The starting design was a nanobody modelled against a putative plasmid stability protein from Cyanophyceae, possibly a single domain of it.

Target sequence: MSYSVFLAPAAERQLKKLPNKVKAQIVPILKTLTDDPHPSGSAKLKGAEDLWKIRKGAYRVIYQIQDKKLTILVVNIAHRRDVYKDKS

Starting nanobody: DVQLVESGGGLVQPGGSLRLSCAASESLNDFNNLAWYRQGPGEQRELVAVIALFDIKKYADSVKGRFTISRDNAKNMVYLLMSNLRPEDTAVYYCNRFEGIPWGQGTQVTVSS

Folding the sequences together gives this model.
Amino acid sequence: MSYSVFLAPAAERQLKKLPNKVKAQIVPILKTLTDDPHPSGSAKLKGAEDLWKIRKGAYRVIYQIQDKKLTILVVNIAHRRDVYKDKS
Amino acid sequence: DVQLVESGGGLVQPGGSLRLSCAASESLNDFNNLAWYRQGPGEQRELVAVIALFDIKKYADSVKGRFTISRDNAKNMVYLLMSNLRPEDTAVYYCNRFEGIPWGQGTQVTVSS
């Protein structure tokens, strides 16, 4: 079963700004989500409906799973030290 | 931000075909989520087709099997190939990033029956 992965506008801009070395680490994680929305190392964000996180090195990917639509929306890709505000 | 300009609309007979084009002002890459929307008379704008990451394409049920979205990153172009057109496909068609910013002027497609 395959999920369609989208980047929200903020996540798209964040990914574009990443150094190529970091991009090469993040992109495979996004590809894994197409086949497995709960890969090893993923965790649900408490208090936020259908939001999940996964870490790669110093970076964190935050995404929403819409199982009925087979859709994953990546809402944030950020350095862990720059943890963003509202995870809604 | 990326500016997207739609073109290629026109008047076409039912059963006909038309290819819409969308020119981007910036370089496109595989991480851009590019989409076509449409708005018929008196209707709300709806998503018609989208290219998700890794070139995974999704279509509205009303157009599946008839429309094909594609892109050419080297030319900074997104296309919508529409075939077997029906009068209910009459609308202004818009190209945008998925959940993107300001809408362009769109391109009118009219299917006369």
């Amino acid at each position: 079963m395959s999920y369609s992965v989208f980047l929200a506008p903020a996540a798209e801009r964040q990914l574009k700004k990443l150094p190529n070395k970091v991009k090469a680490q993040i992109v495979p994680i996004l590809k894994t989500l197409t086949d497995d929305p709960h890969p090893s190392g993923s965790a649900k964000l408490k208090g936020a409906e259908d939001l999940w996180k996964i870490r790669k090195g110093a970076y964190r990917v935050i995404y929403q799973i819409q199982d009925k639509k087979l859709t994953i929306l990546v809402v944030n890709i950020a350095h862990r030290r720059d943890v963003y505000k509202d995870k809604s | 931000d990326v500016q997207l300009v739609e073109s290629g609309g026109g008047l076409v007979q039912p059963g006909g075909s038309l290819r819409l084009s969308c020119a981007a002002s910036e370089s496109l890459n595989d991480f851009n989520n590019l989409a076509w929307y449409r708005q018929g008379p008196g209707e709300q704008r709806e998503l018609v087709a989208v290219i998700a990451l890794f070139d995974i394409k999704k279509y509205a049920d009303s157009v599946k099997g008839r429309f094909t979205i594609s892109r050419d990153n080297a030319k900074n172009m997104v296309y919508l190939l529409m075939s077997n057109l029906r009068p209910e496909d009459t609308a202004v068609y818009y190209c945008n990033r998925f959940e993107g910013i300001p809408w362009g002027q769109g391109t009118q497609v009219t299917v006369s029956s």

Numbering is sequential along each chain, not by an antibody scheme. All structures and effects came from computation rather than experiment.

The nanobody sat against a target strand and its neighbouring helices. Binder Leu53 formed a backbone hydrogen bond with target Val5, while binder Asn33, Val50, Ala52 and Phe98 surrounded target Phe6. Binder Phe31 and Phe54 rested on the helices, and binder Asn32 and Arg97 engaged target Glu12. Below, substituted residues are always the binder's, and the parent sequence is the best design at that point.

Ala52Gly removed a CDR2 methyl group that lay against target Phe6. The mutant was a far poorer predicted binder and could not be placed reliably. Glycine probably left a gap and loosened the backbone beside Leu53.

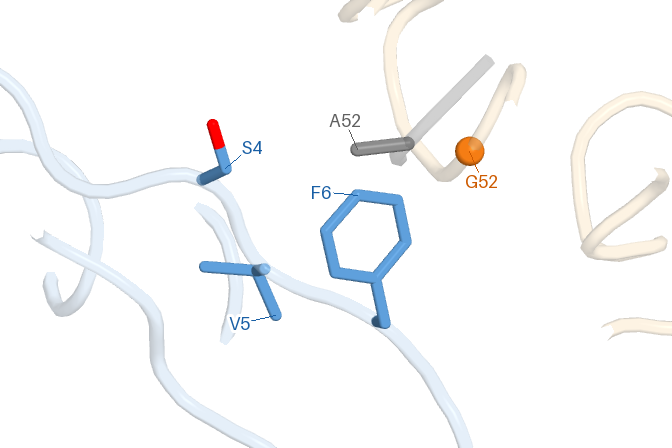
Ala52Gly near target Ser4, Val5 and Phe6, with the old side chain gray, the new one orange and target residues blue. Dashes in these pictures mark polar contacts in a single prediction; the discussion ignores those that don't recur across predictions.

Phe31Leu+Asn33Thr+Phe54Tyr+Ile56Ser altered CDR1 and CDR2. Phe31 had touched target Leu15 and Val27; Asn33, target Phe6 and Leu7; and Phe54, target Val27, Leu30, Lys31 and Thr34. Ile56 had only grazed the target. This mutant outperformed the start in silico and became the parent sequence. Leu31 and Thr33 kept the earlier contacts, and hydrogen bonds appeared from the Thr33 backbone to target Glu12 and from Ser56 to target Ser4. These may have offset Tyr54 retaining only target Lys31, although no substitution was isolated.

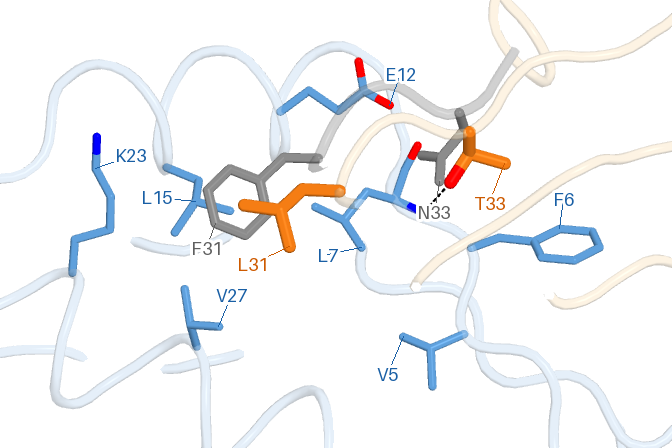
Asn33Thr and Phe31Leu with target Phe6, Leu7, Glu12, Leu15 and Val27.

Ala52Gly was applied to this parent sequence, where the alanine still met target Phe6. It was predicted to weaken binding. Glycine scarcely reached the ring and binder Ser56 lost its hydrogen bond, suggesting that the methyl group helped to seat the loop.

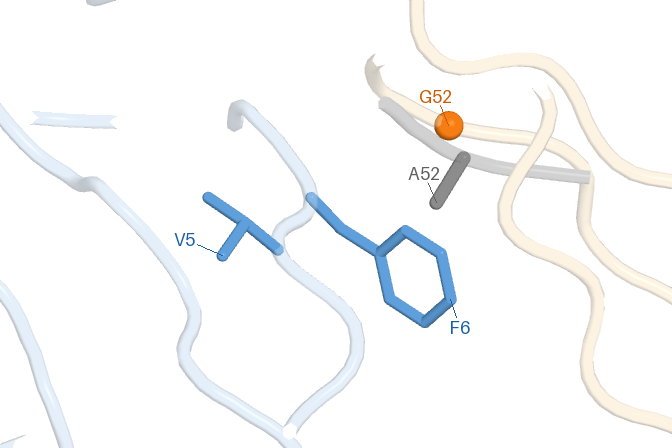
Ala52Gly beside target Val5 and Phe6.

Lys57Ile replaced a CDR2 residue in marginal contact with target Ser4. Predicted binding fell sharply, and no dependable complex emerged. So slight a contact did not explain the loss.

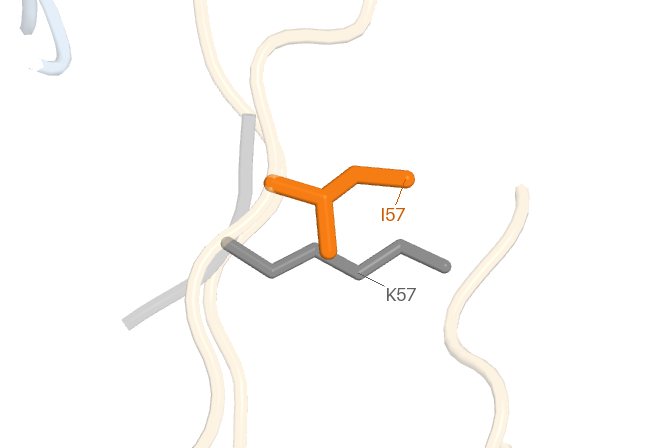
Lys57Ile, with no target residue close enough to be drawn.

Gly100Met added a side chain where CDR3 brushed target Pro9. The mutant underperformed badly in silico, with its position on the target uncertain. The loop may have needed glycine's small size or backbone freedom.

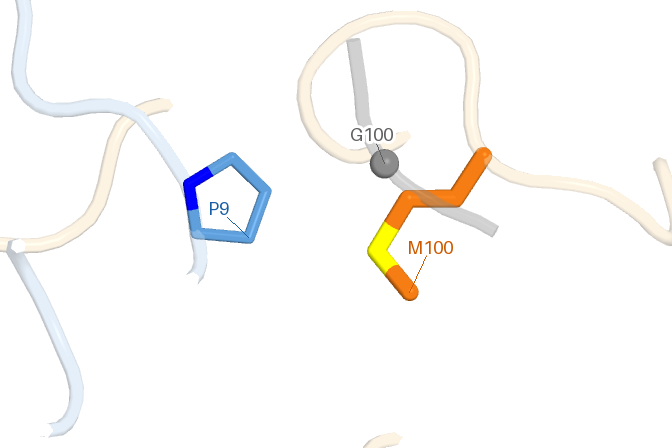
Gly100Met near target Pro9.

Tyr54Phe+Lys58Asn+Phe98Tyr changed three contacting residues. Tyr54 had touched target Lys31, and Phe98 target Phe6 and Leu73. Lys58 had lain against target Ser4 and Phe6 and hydrogen-bonded to the backbone of target Lys69 and Leu70. The combination was predicted to strengthen binding and became the parent sequence. Phe54 regained its broad helical contact and also reached target Val5, Asn58 hydrogen-bonded to target Ser4, and Tyr98 kept its predecessor's partners. A ring without a hydroxyl plausibly suited the largely nonpolar patch around target Val27 and Leu30, but the gain belonged to the set.

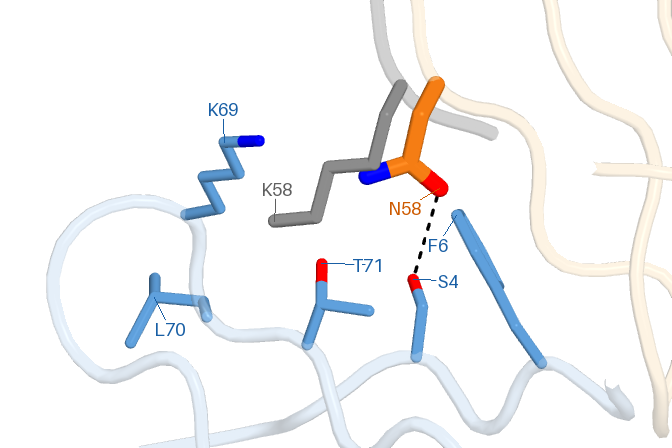
Lys58Asn with target Ser4, Phe6, Lys69, Leu70 and Thr71.

Asn32Arg replaced a CDR1 amide hydrogen-bonded to target Glu12. The result was a much poorer predicted binder with no trustworthy placement. Although arginine could in principle pair with glutamate, it may have been too long here or repelled by nearby target Lys16.

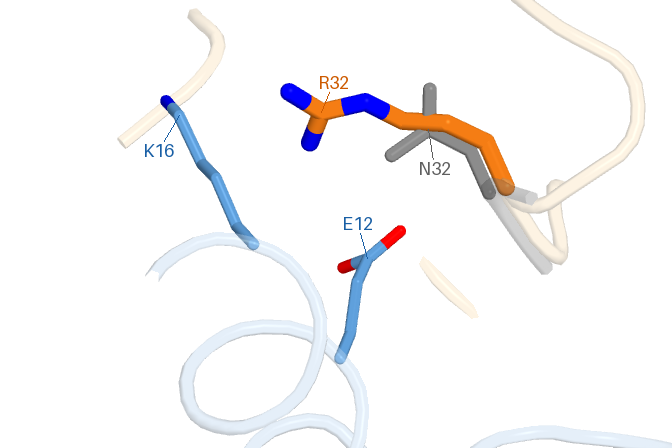
Asn32Arg near target Glu12 and Lys16.

Val50Ala shortened a side chain resting on target Phe6. This was a better predicted binder and became the parent sequence. Ala50 still met the ring, and binder Ala52 gained contact with target Ser4, while binder Asn58 lost contact with Phe6. Less bulk probably let the target strand settle closer to CDR2.

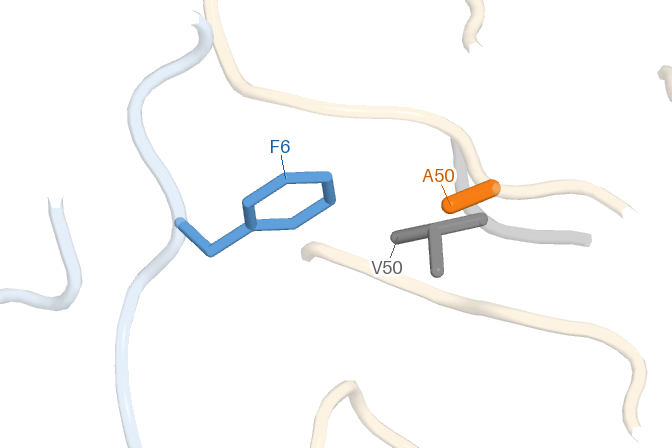
Val50Ala beside target Phe6.

Ala52Leu enlarged the residue now touching target Ser4 and Phe6. It was predicted to weaken binding greatly. Leucine kept both partners, but binder Ala50 lost target Phe6 and binder Tyr98 lost target Leu73, as though the larger side chain had wedged the surfaces apart.

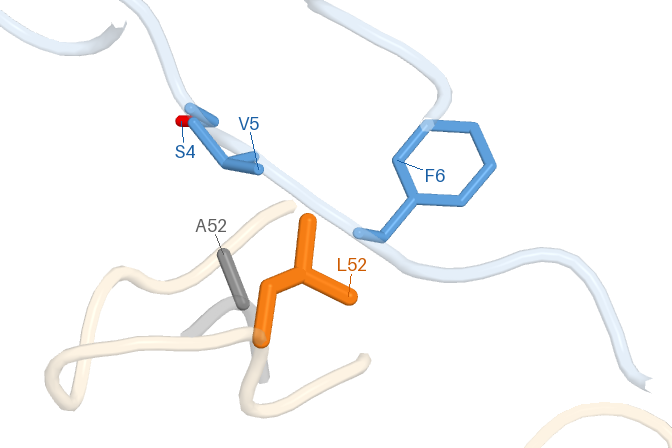
Ala52Leu with target Ser4, Val5 and Phe6.

Asn32Ser shortened the hydrogen-bonding partner of target Glu12. Predicted binding was essentially unchanged, and the parent sequence stayed. Serine preserved the bond, so either compact polar side chain appeared sufficient.

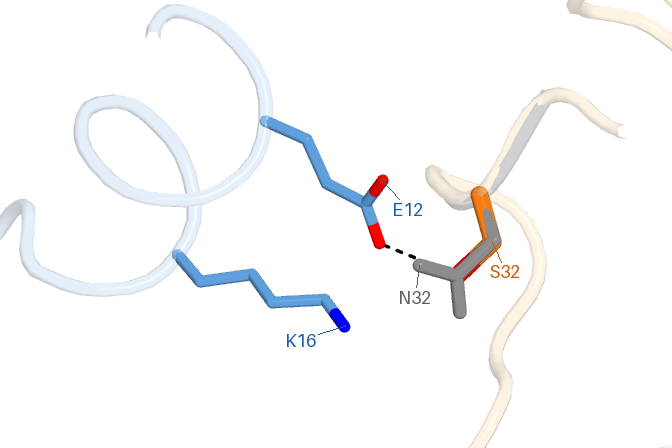
Asn32Ser near target Glu12 and Lys16.

Ala52Gly, now in the Ala50 background, removed the methyl group touching target Ser4 and Phe6. It underperformed the parent sequence in silico. Glycine made only faint contact, and added packing by binder Thr33, Ser56 and Asn58 did not compensate. Taken with the leucine result, this suggested a space sized for alanine.

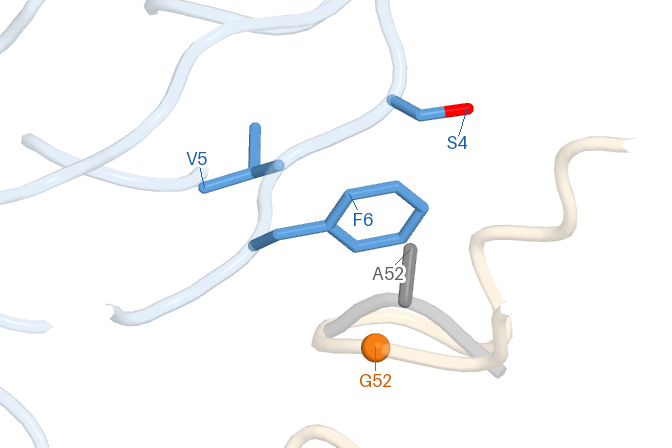
Ala52Gly with target Ser4, Val5 and Phe6.

Leu31Ile+Leu53Phe+Arg97Ala involved all three CDRs. Leu31 had touched target Leu15, and Leu53 target Val5, Leu7 and Leu30. Arg97 had lain against target Pro9 and formed a salt bridge with target Glu12, close to the like charges of target Arg13 and Lys16. The mutant was a far poorer predicted binder, and its docking was unresolved. Crowding at position 53 and loss of the salt bridge were both plausible causes.

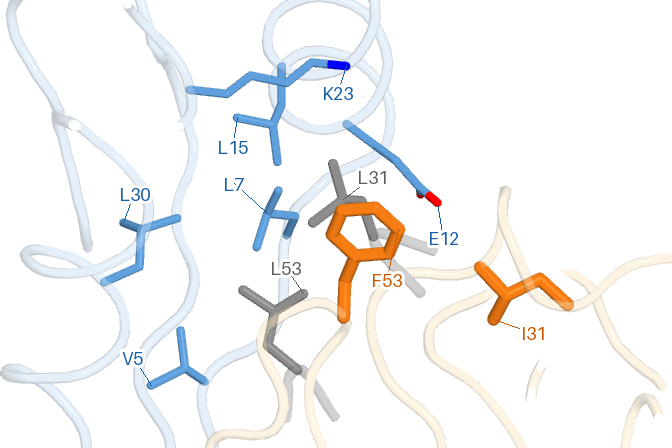
Leu53Phe and Leu31Ile with target Val5, Leu7, Leu15 and Leu30.

Asn29Ser+Ala50Leu+Leu53Val+Phe54Asn changed a residue barely reaching target Lys16, together with the CDR2 side chains on target Phe6, Val5, Leu7 and the helix bearing Leu30. Predicted binding weakened severely, leaving no reliable model of the complex. The set added bulk where trimming had helped and removed nonpolar surface from positions 53 and 54, and either could have been responsible.

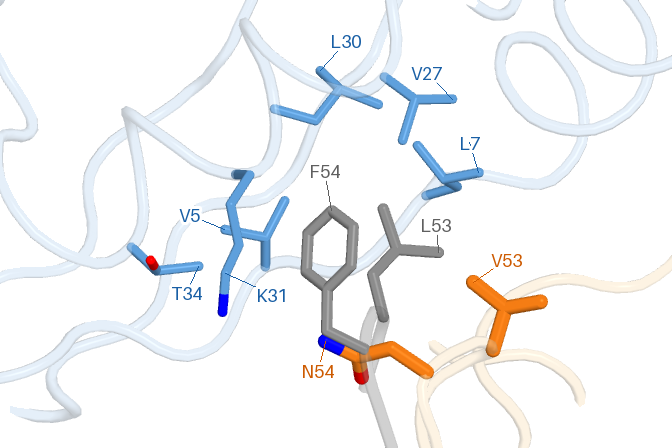
Phe54Asn and Leu53Val, laid onto the parent sequence's pose, with target Val5, Leu7, Val27, Leu30, Lys31 and Thr34.

Ser27Glu+Asn29Ser+Arg97Tyr+Tyr98Phe altered two residues at the fringe of target Lys16, the arginine paired with target Glu12, and the ring on target Phe6 and Leu73. The mutant underperformed in silico. Glu27 and Ser29 remained peripheral, and Phe98 kept its contacts and added target Thr71, but Tyr97 only skimmed target Pro9 and Glu12. The missing salt bridge was the likeliest cause, though it was not tested alone.

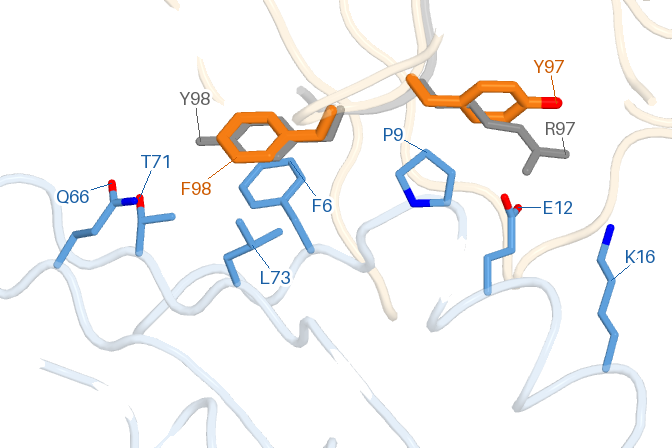
Tyr98Phe and Arg97Tyr with target Phe6, Pro9, Glu12, Thr71 and Leu73.

Ile51Leu+Leu53Ile+Tyr98Ala changed a residue grazing target Phe6, the leucine bonded to target Val5, and the ring against target Phe6 and Leu73. It was predicted to weaken binding substantially. Leu51 stayed marginal, and Ile53 kept its packing but lost the backbone hydrogen bond. Ala98 hardly reached target Leu73, and binder Phe54 lost target Thr34. Disrupted strand pairing and a gap beside Phe6 may both have contributed.

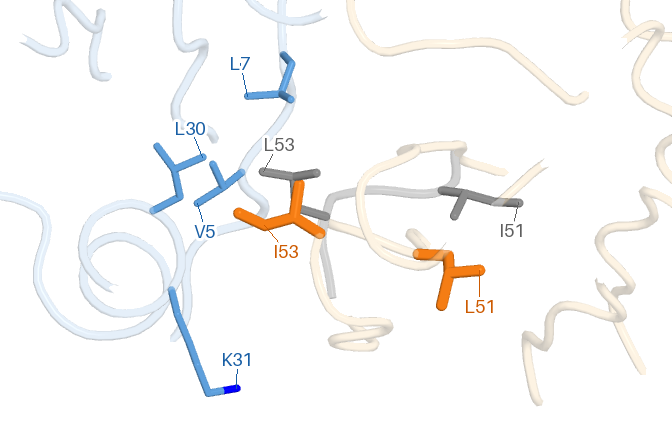
Leu53Ile and Ile51Leu with target Val5, Leu7, Leu30 and Lys31.

Tyr98Ile exchanged the ring on target Phe6 and Leu73 for a branched aliphatic group. The mutant performed comparably in silico and was not carried forward. Isoleucine kept both contacts, and binder Glu99 also reached target Leu73, implying that nonpolar bulk mattered more than aromaticity.

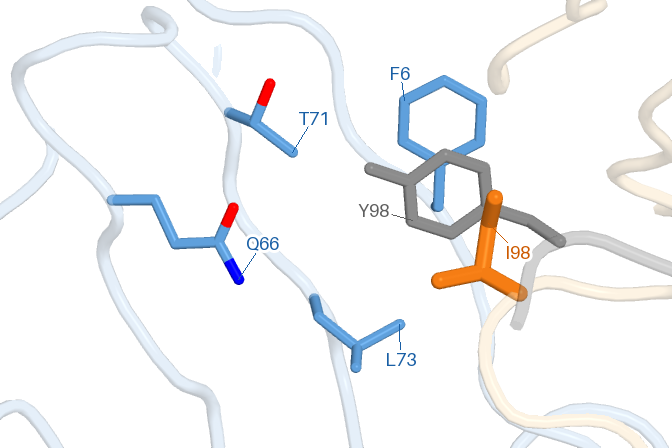
Tyr98Ile with target Phe6, Gln66, Thr71 and Leu73.

Ala52Gly+Leu53Glu+Arg97Met+Tyr98Trp replaced the residues engaging target Ser4, Val5, Phe6, Glu12 and Leu73. This was a much poorer predicted binder, for which no credible arrangement was found. Beyond the glycine, already unfavourable alone, it placed a charge in a nonpolar site and removed the partner of target Glu12, so the effect of tryptophan could not be judged.

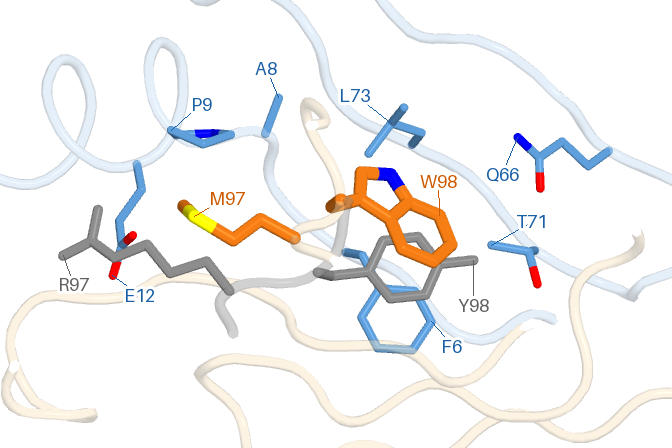
Tyr98Trp and Arg97Met with target Phe6, Pro9, Glu12 and Leu73.

The best design overall was the parent sequence established by Val50Ala, which differed from the start by Phe31Leu+Asn33Thr+Val50Ala+Ile56Ser+Lys58Asn+Phe98Tyr. It was a far better predicted binder than the start, and its confidently modelled interface also included a salt bridge from framework Asp1 to target Arg13.

Final nanobody: DVQLVESGGGLVQPGGSLRLSCAASESLNDLNTLAWYRQGPGEQRELVAAIALFDSKNYADSVKGRFTISRDNAKNMVYLLMSNLRPEDTAVYYCNRYEGIPWGQGTQVTVSS

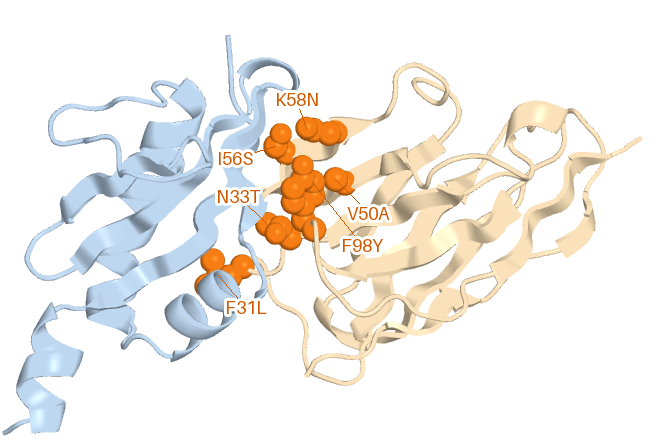
The final complex, with the target pale blue, the binder pale orange and side chains that differ from the start as orange spheres.

The predictions favoured a close fit around target Phe6, with alanine at binder positions 50 and 52 and a sizeable nonpolar side chain at 98. Binder Leu53 paired with the target strand, and binder Leu31 and Phe54 covered nonpolar helical surfaces, although these positions were only varied in combinations. Polar contacts in the favoured design came from binder Thr33 at the target Leu7 backbone, Asn58 at target Ser4, and Arg97 and Asn32 at target Glu12, with serine serving equally at 32. The predictions argued against glycine or leucine at binder position 52, arginine at 32, isoleucine at 57 and methionine at 100, and, less directly, against replacing Leu53 or Arg97.